# Design review: a minibinder for an ABM domain-containing protein

The target was an ABM domain-containing protein from Rhodobacterales.

Target sequence: MNEAIVVTLTPEQDHFDDLLLMLGTLIPGTRSFDGCEMAQVFHCKDKNEVVLLQVWQSSAAHDAYLDWRATNGHFDQVADLLAKEQIHKSYHLL

Starting binder sequence: GYIVKPQQDYVTVLDAEVDDDLVDLYIEVYDEEIGETKELEVSIDDENVKAPYDERTDSLYIGVKDDDGEIYYFEVFKER

Predicted starting complex, target first:
Amino acid sequence: MNEAIVVTLTPEQDHFDDLLLMLGTLIPGTRSFDGCEMAQVFHCKDKNEVVLLQVWQSSAAHDAYLDWRATNGHFDQVADLLAKEQIHKSYHLL
Amino acid sequence: GYIVKPQQDYVTVLDAEVDDDLVDLYIEVYDEEIGETKELEVSIDDENVKAPYDERTDSLYIGVKDDDGEIYYFEVFKER
């Protein structure tokens, strides 16, 4: 069953552009990962907010992706740019 | 040689010079959204550059912020 993932990121005040730059370099790897059906990055500088929207074929595909990113240290690099802990929500596709 | 593929549909790569060690790149682009040509001097160790490697495709995914604040993305991989 398809799983939708919504991640809300709040960068440190002077790291908004750095966060976008980093996420933009990562997104081709997300979109090409086995089981990813869609990945988009939305941003609003006025709100100081970046939103990741992804759809995965299954929870297992998404878990494998997370393990791959964690092993490569990319999540730590993203976390270093954030003012607070990211908000991660998952949903089922109707 | 290396291929420099733009990741944004409104960006055209006009010229690129890539060192064999992938440390320094020169990329000339046309940005259709602003109607301008940009010359990007890219060092992968630069603070305005992010360049993660993806071993699954043997590609370097480069993001660069220019002096005007515009952000450009490329996939760089060895021609086969």
């Amino acid at each position: 069953m398809n799983e939708a993932i919504v991640v809300t990121l709040t960068p440190e005040q002077d790291h908004f552009d750095d966060l976008l730059l980093m996420l933009g370099t990562l997104i081709p790897g997300t979109r090409s990962f086995d089981g990813c059906e869609m990945a988009q990055v939305f941003h609003c500088k006025d709100k100081n907010e970046v939103v990741l929207l992804q759809v995965w074929q299954s929870s297992a595909a998404h878990d494998a992706y997370l393990d791959w990113r964690a092993t490569n240290g990319h999540f730590d690099q993203v976390a270093d740019l954030l003012a607070k802990e990211q908000i991660h929500k998952s949903y089922h596709l109707l | 040689g290396y291929i420099v593929k733009p990741q944004q549909d409104y960006v055209t790569v006009l010229d690129a010079e890539v060192d064999d060690d992938l440390v320094d790149l020169y990329i000339e682009v046309y940005d259709e959204e602003i109607g301008e040509t940009k010359e990007l001097e890219v060092s992968i160790d630069d603070e305005n550059v992010k360049a993660p490697y993806d071993e699954r495709t043997d590609s370097l995914y480069i993001g660069v912020k220019d002096d005007d604040g515009e952000i450009y993305y490329f996939e760089v991989f060895k021609e086969r």

All structures and outcomes described here were predicted by a model, and none was measured in an experiment.

## 1. Mutant D54A, R56Q

The starting binder, the initial reference, received D to A at position 54 and R to Q at position 56. D54, on strand 5, had rested against target W68. R56, in the following loop, had hydrogen-bonded to target S32 and the G29 backbone while lying against F33 and W68.

The predicted effect on binding was strongly detrimental, and no reliable pose emerged. Glutamine may have been too short to replace arginine's bonds, although alanine also removed material beside W68.

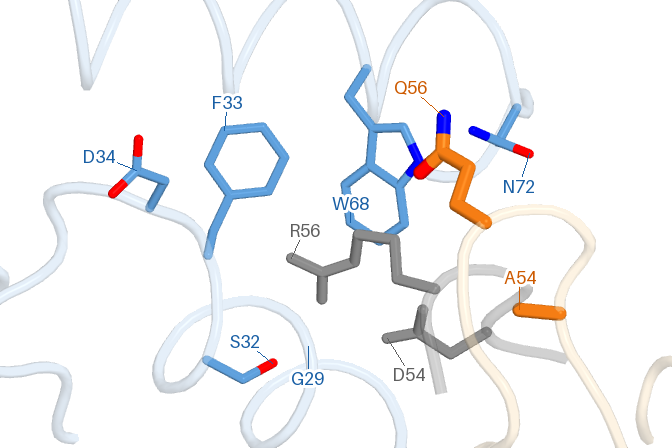
R56Q and D54A overlaid on the reference pose near target G29, S32, F33 and W68, with old side chains gray, new ones orange and target residues blue. Throughout, dashed lines are the polar contacts of just the one model drawn; the text goes by what most predictions agree on, which may be fewer bonds.

## 2. Mutant R56K, Y73W

This mutant combined R to K at position 56 with Y to W at position 73. R56 had reached target G29, S32, F33 and W68, and Y73, on strand 7, had covered the helical residues L21, G24 and T25.

The reference remained by far the better predicted binder, and the mutant could not be placed with confidence. Lysine kept the charge but lacked arginine's flat, multi-donor guanidinium group, while tryptophan may have been too broad for the helix surface.

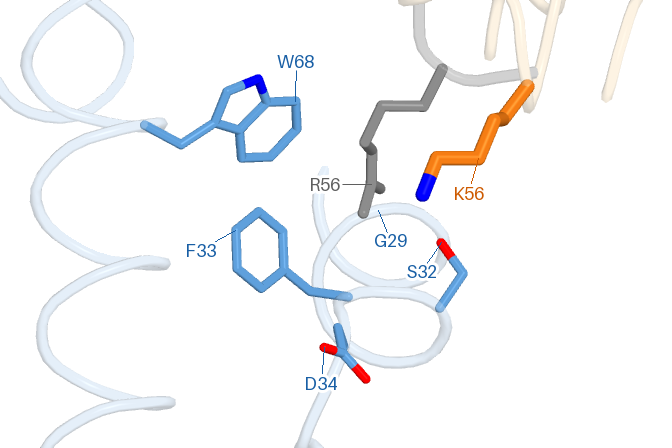
R56K overlaid on the reference pose near target G29, S32, F33 and W68.

## 3. Mutant E55M, G63H

The substitutions were E to M at position 55 and G to H at position 63. Loop residue E55 had hydrogen-bonded to target W68, and G63, on strand 6, had only grazed L21 and T25.

Modelled binding was severely impaired, with no dependable pose. Methionine gave up the carboxylate, and histidine may have crowded a spot where glycine let the target helix approach the strand.

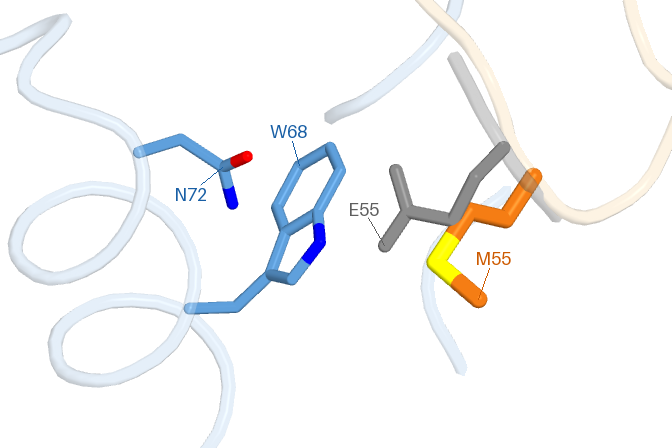
E55M overlaid on the reference pose beside target W68 and N72.

## 4. Mutant A51S, Y73F

Here the binder took A to S at position 51 and Y to F at position 73. A51, on strand 5, had made no lasting contact, whereas Y73 had lain on target L21, G24 and T25.

The pair was predicted to be highly favorable, and this mutant became the reference. S51 also lacked steady contact, and F73 kept tyrosine's partners. Elsewhere, binder I71 gained packing with target D17 and L20, and R56 with G29. Removing the hydroxyl may have let the sheet settle closer to the helix, but an indirect effect of serine could not be excluded.

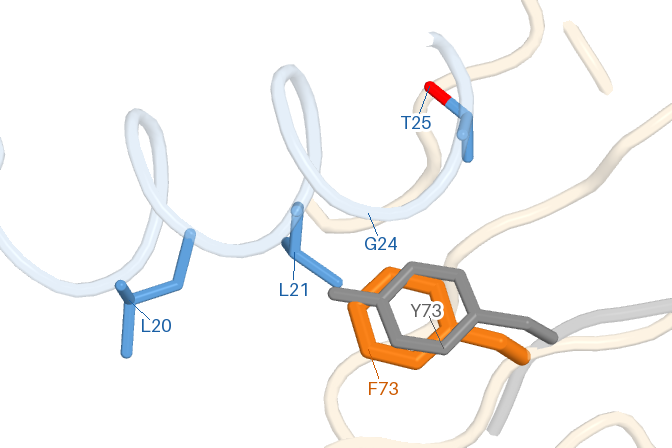
Y73F beside target L20, L21, G24 and T25.

## 5. Mutant Q7L, G63A

The reference received Q to L at position 7 and G to A at position 63. Loop residue Q7 had no steady partner, and G63 had just brushed target L21 and T25.

With these substitutions, the design became a much weaker predicted binder and lacked a convincing pose. Position 63 was the likelier cause, since even a methyl group could obstruct such a close approach.

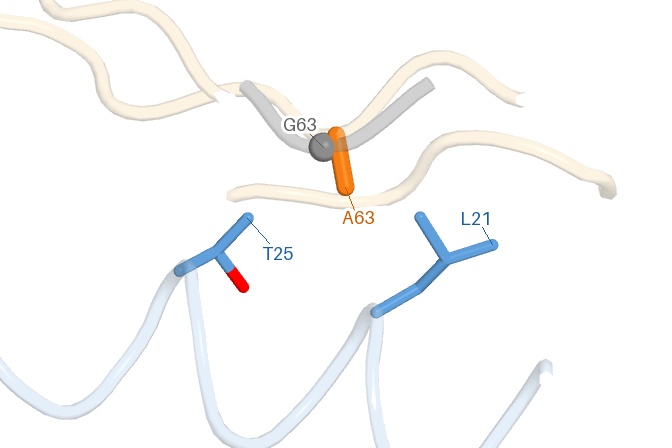
G63A overlaid on the reference pose near target L21 and T25.

## 6. Mutant Q8N, G63A

Q to N at position 8 accompanied G to A at position 63. Q8, in a loop, had not consistently touched the target, while G63 had skimmed L21 and T25.

The computed effect on binding was sharply detrimental, again without a reliable pose. The same result with a different companion substitution suggested that position 63 had little room for a side chain.

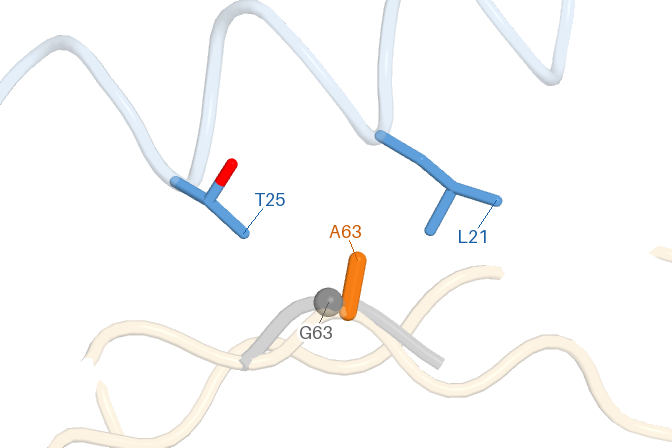
G63A overlaid on the reference pose, facing target L21 and T25.

## 7. Mutant E55A, F73I

This mutant carried E to A at position 55 and F to I at position 73. E55 had both hydrogen-bonded to and pressed against target W68, and F73 had spanned L21, G24 and T25.

The reference was predicted to remain the better binder. A55 had no steady contact, and I73 kept G24 and T25 but lost L21. Binder Q7 picked up target P28, while I71 left D17 and L20 and R56 stopped packing on G29. Branched isoleucine probably covered the helix less well than a flat ring, though the shortened side chain at 55 may also have mattered.

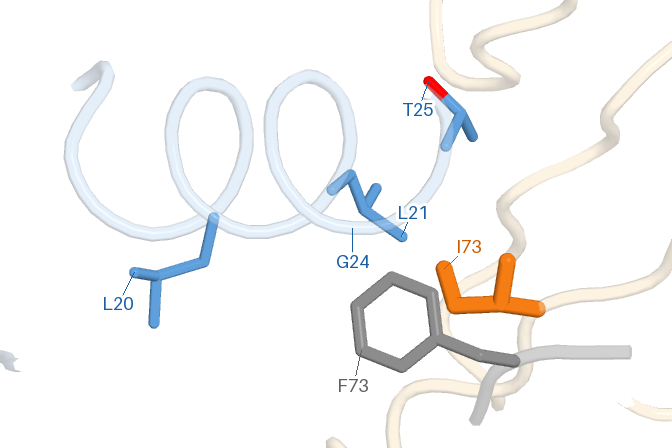
F73I beside target L20, L21, G24 and T25.

## 8. Mutant R56K, F73Y

The substitutions were R to K at position 56 and F to Y at position 73. R56 had bonded to target S32 and the G29 backbone and lain against G29, F33 and W68. F73 had covered L21, G24 and T25.

Predicted binding was greatly impaired, and the pose was uncertain. Tyrosine had allowed a defined interface in the starting design, so suspicion fell mainly on lysine failing to reproduce arginine's hydrogen bonds.

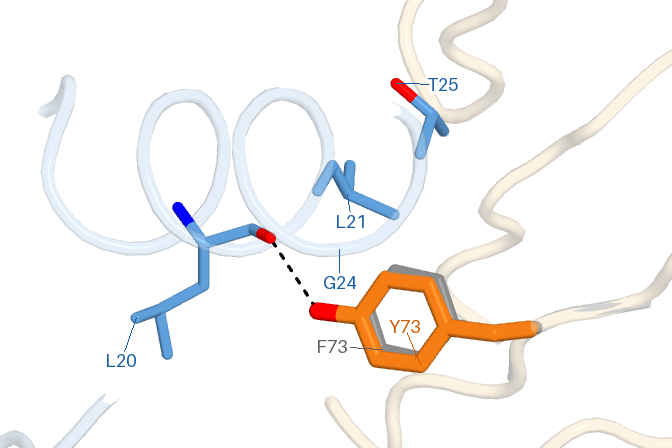
F73Y beside target L20, L21, G24 and T25.

## 9. Mutant N48F, R56Y

N to F at position 48 was paired with R to Y at position 56. Loop residue N48 had only marginal contact with target L21, whereas R56 had engaged G29, S32, F33 and W68.

The pair came out as very unfavorable for modelled binding, with no trustworthy pose. A rigid tyrosine probably could not supply arginine's bonding geometry, and the contribution of F48 remained unknown.

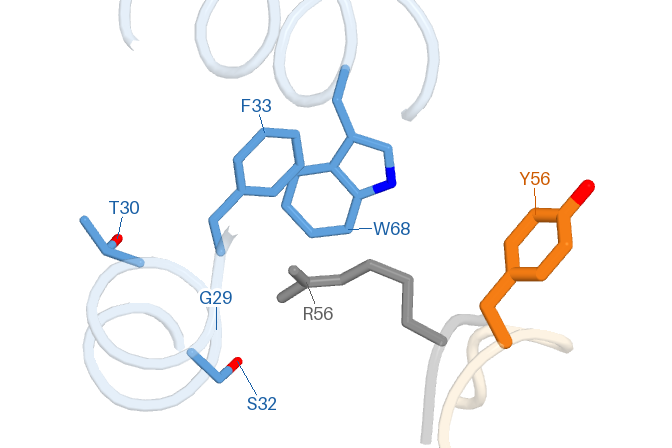
R56Y overlaid on the reference pose near target G29, S32, F33 and W68.

## 10. Mutant K50Y, E55P

The binder took K to Y at position 50 and E to P at position 55. K50, on strand 5, had lain along target L21 and M22, and E55 had bonded to and leaned on W68.

These substitutions made it a far weaker predicted binder that could not be confidently positioned. A ring may have fitted poorly where lysine's flexible chain had lain, and proline may have distorted the loop carrying R56.

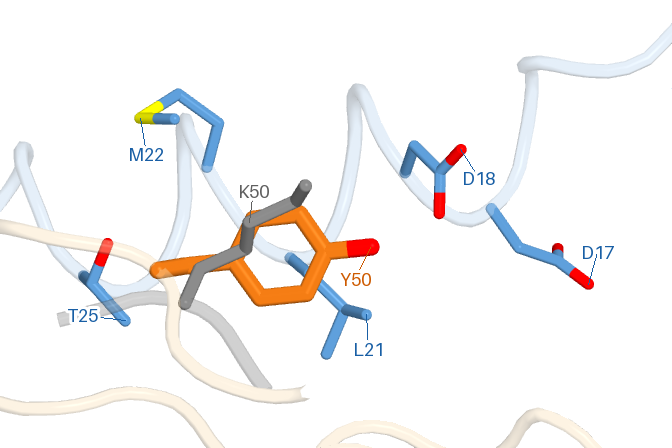
K50Y overlaid on the reference pose near target D18, L21 and M22.

## 11. Mutant K50R, E55Y

This mutant introduced K to R at position 50 and E to Y at position 55. K50 had touched target L21 and M22, while E55 had provided packing and a hydrogen bond at W68.

The predicted effect on binding was detrimental. R50 kept lysine's partners, and Y55 lay against W68 without the hydrogen bond. Binder R56 also lost its packing on G29. The losses clustered at the loop, pointing tentatively to tyrosine.

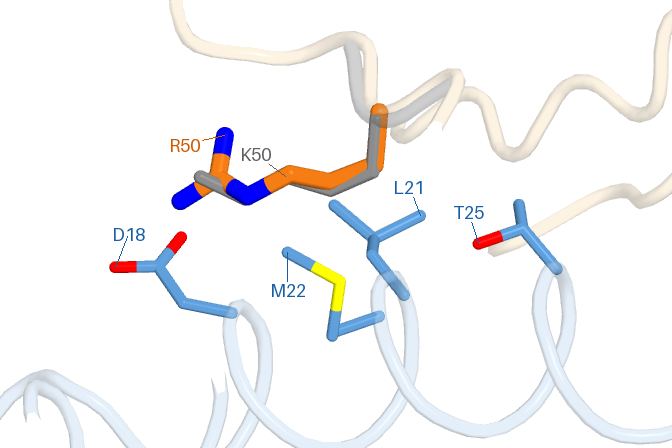
K50R beside target D18, L21, M22 and T25.

## 12. Mutant D54H, F73W

D to H at position 54 came with F to W at position 73. D54 had touched target W68, and F73 had rested on L21, G24 and T25.

The reference stayed far ahead in predicted binding, and the mutant found no dependable pose. Both W73 mutants had now fared this way, consistent with an oversized ring, although histidine might also have disturbed the fit at W68.

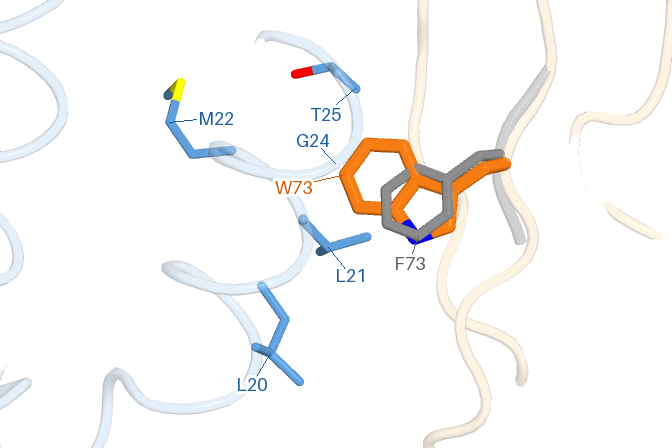
F73W overlaid on the reference pose near target L21, G24 and T25.

## 13. Mutant Q7L, P52N

The substitutions were Q to L at position 7 and P to N at position 52. Q7 had no lasting partner, while P52, on strand 5, had sat against target M22, T25 and L26.

Modelled binding was greatly improved, and this mutant became the reference. L7 only grazed target P28. N52 still touched T25 and L26 and formed hydrogen bonds to the T25 backbone and H74. Meanwhile, the binder lost its Y53 backbone bond to H74, the D54 packing on W68 and the E55 bond to W68.

Asparagine's amide, able to donate and accept, plausibly outweighed those losses, though it was not tested alone. The presence of L7 here also pointed further to G63A as the problem in mutant 5.

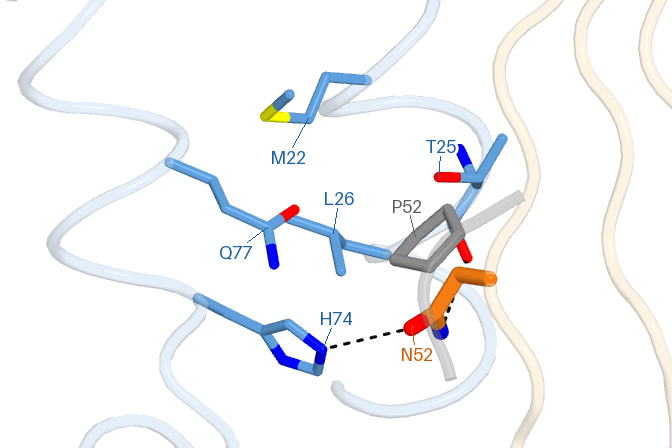
P52N among target M22, T25, L26 and H74.

## 14. Mutant K50F, I71W

The new reference received K to F at position 50 and I to W at position 71. K50 had contacted target D18, L21 and M22, and I71, on strand 7, had contacted D17, L20 and L21.

The prediction for binding was strongly unfavorable and gave no reliable pose. Two bulky rings may have crowded L21, and phenylalanine also removed a positive charge near D18.

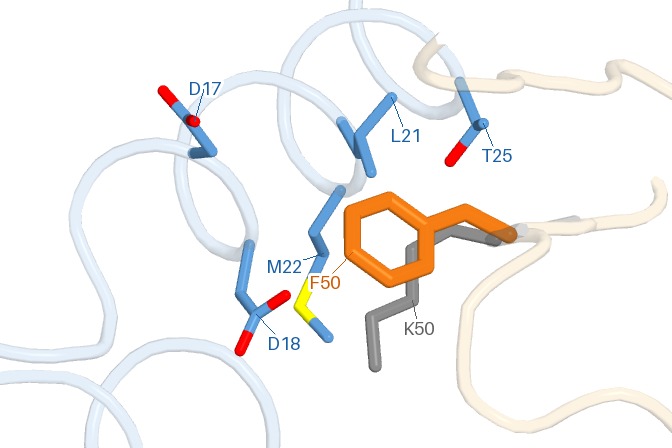
K50F overlaid on the reference pose near target D17, D18, L21 and M22.

## 15. Mutant K50E, F73Y

K to E at position 50 was combined with F to Y at position 73. K50 had reached target D18, L21 and M22, and F73 now rested on L21 and G24.

The design became a weaker predicted binder. E50 kept L21 and M22 but lost D18, while Y73 kept the ring's contacts and added a hydrogen bond to the L20 backbone. Binder N52 lost its bond to the T25 backbone, and I71 lost D17. Glutamate may have been repelled by the target's aspartates, or the hydroxyl may have shifted the sheet. In either case, the added bond did not compensate.

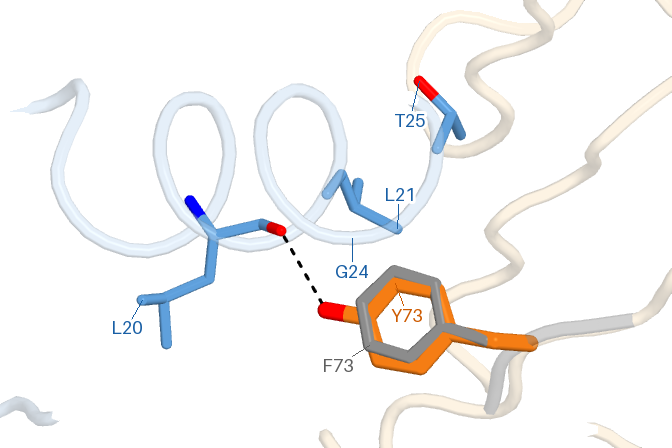
F73Y next to target L20, L21, G24 and T25.

## 16. Mutant N52Q, I71M

This mutant carried N to Q at position 52 and I to M at position 71. N52 had bonded to target H74 and the T25 backbone while touching T25 and L26. I71 had lain against D17, L20 and L21.

The computed effect on binding was severely detrimental, leaving no convincing pose. Glutamine's extra methylene may have misplaced the amide, and flexible methionine may have fitted less snugly than isoleucine.

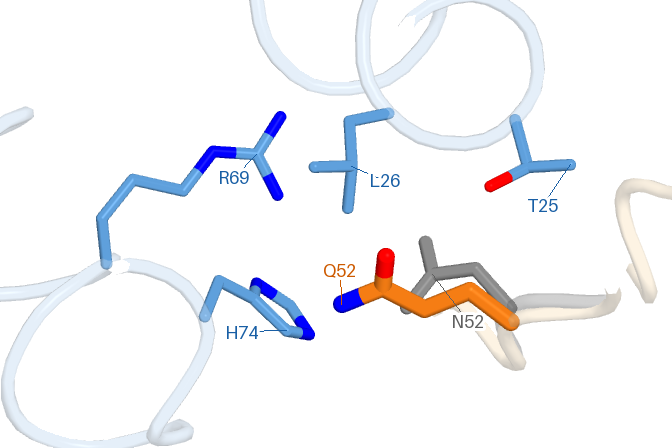
N52Q overlaid on the reference pose near target T25, L26 and H74.

## The final design and what the target favored

Mutant 13 was the best design overall, carrying Q7L, A51S, P52N and Y73F. It was predicted to bind far better than the start, with a confidently modelled interface.

Final binder sequence: GYIVKPLQDYVTVLDAEVDDDLVDLYIEVYDEEIGETKELEVSIDDENVKSNYDERTDSLYIGVKDDDGEIYFFEVFKER

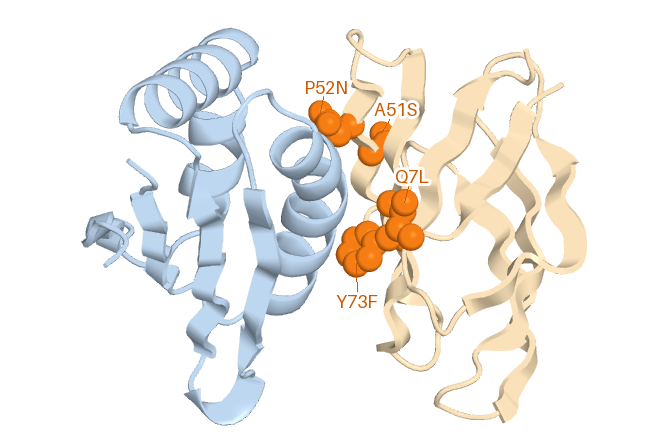
The whole final complex, with the target pale blue, the binder pale orange and side chains that differ from the start shown as orange spheres.

The predictions favored a binder sheet lying close against the target's helical surface around L21, G24 and T25. On the binder, that meant a plain aromatic ring at F73, a branched hydrophobic side chain at I71 and glycine at 63, with Y61 covering target T25 and P28. Lysines suited the acidic end of this surface, where K65 formed a salt bridge with target D17 and K50 lay along D18, L21 and M22.

The polar anchors appeared to need specific shapes: a short amide at binder position 52 for target H74 and the T25 backbone, and arginine at 56 for S32 and the G29 backbone, alongside W68.

Because substitutions came in pairs, the cautions remained inferences. The predictions disfavored any replacement tried for R56 or G63, tryptophan at 71 or 73, rings or a negative charge at 50, and a longer amide at 52. Mutants altering D54 or E55 also fared worse, although the final design no longer relied on their contacts with W68.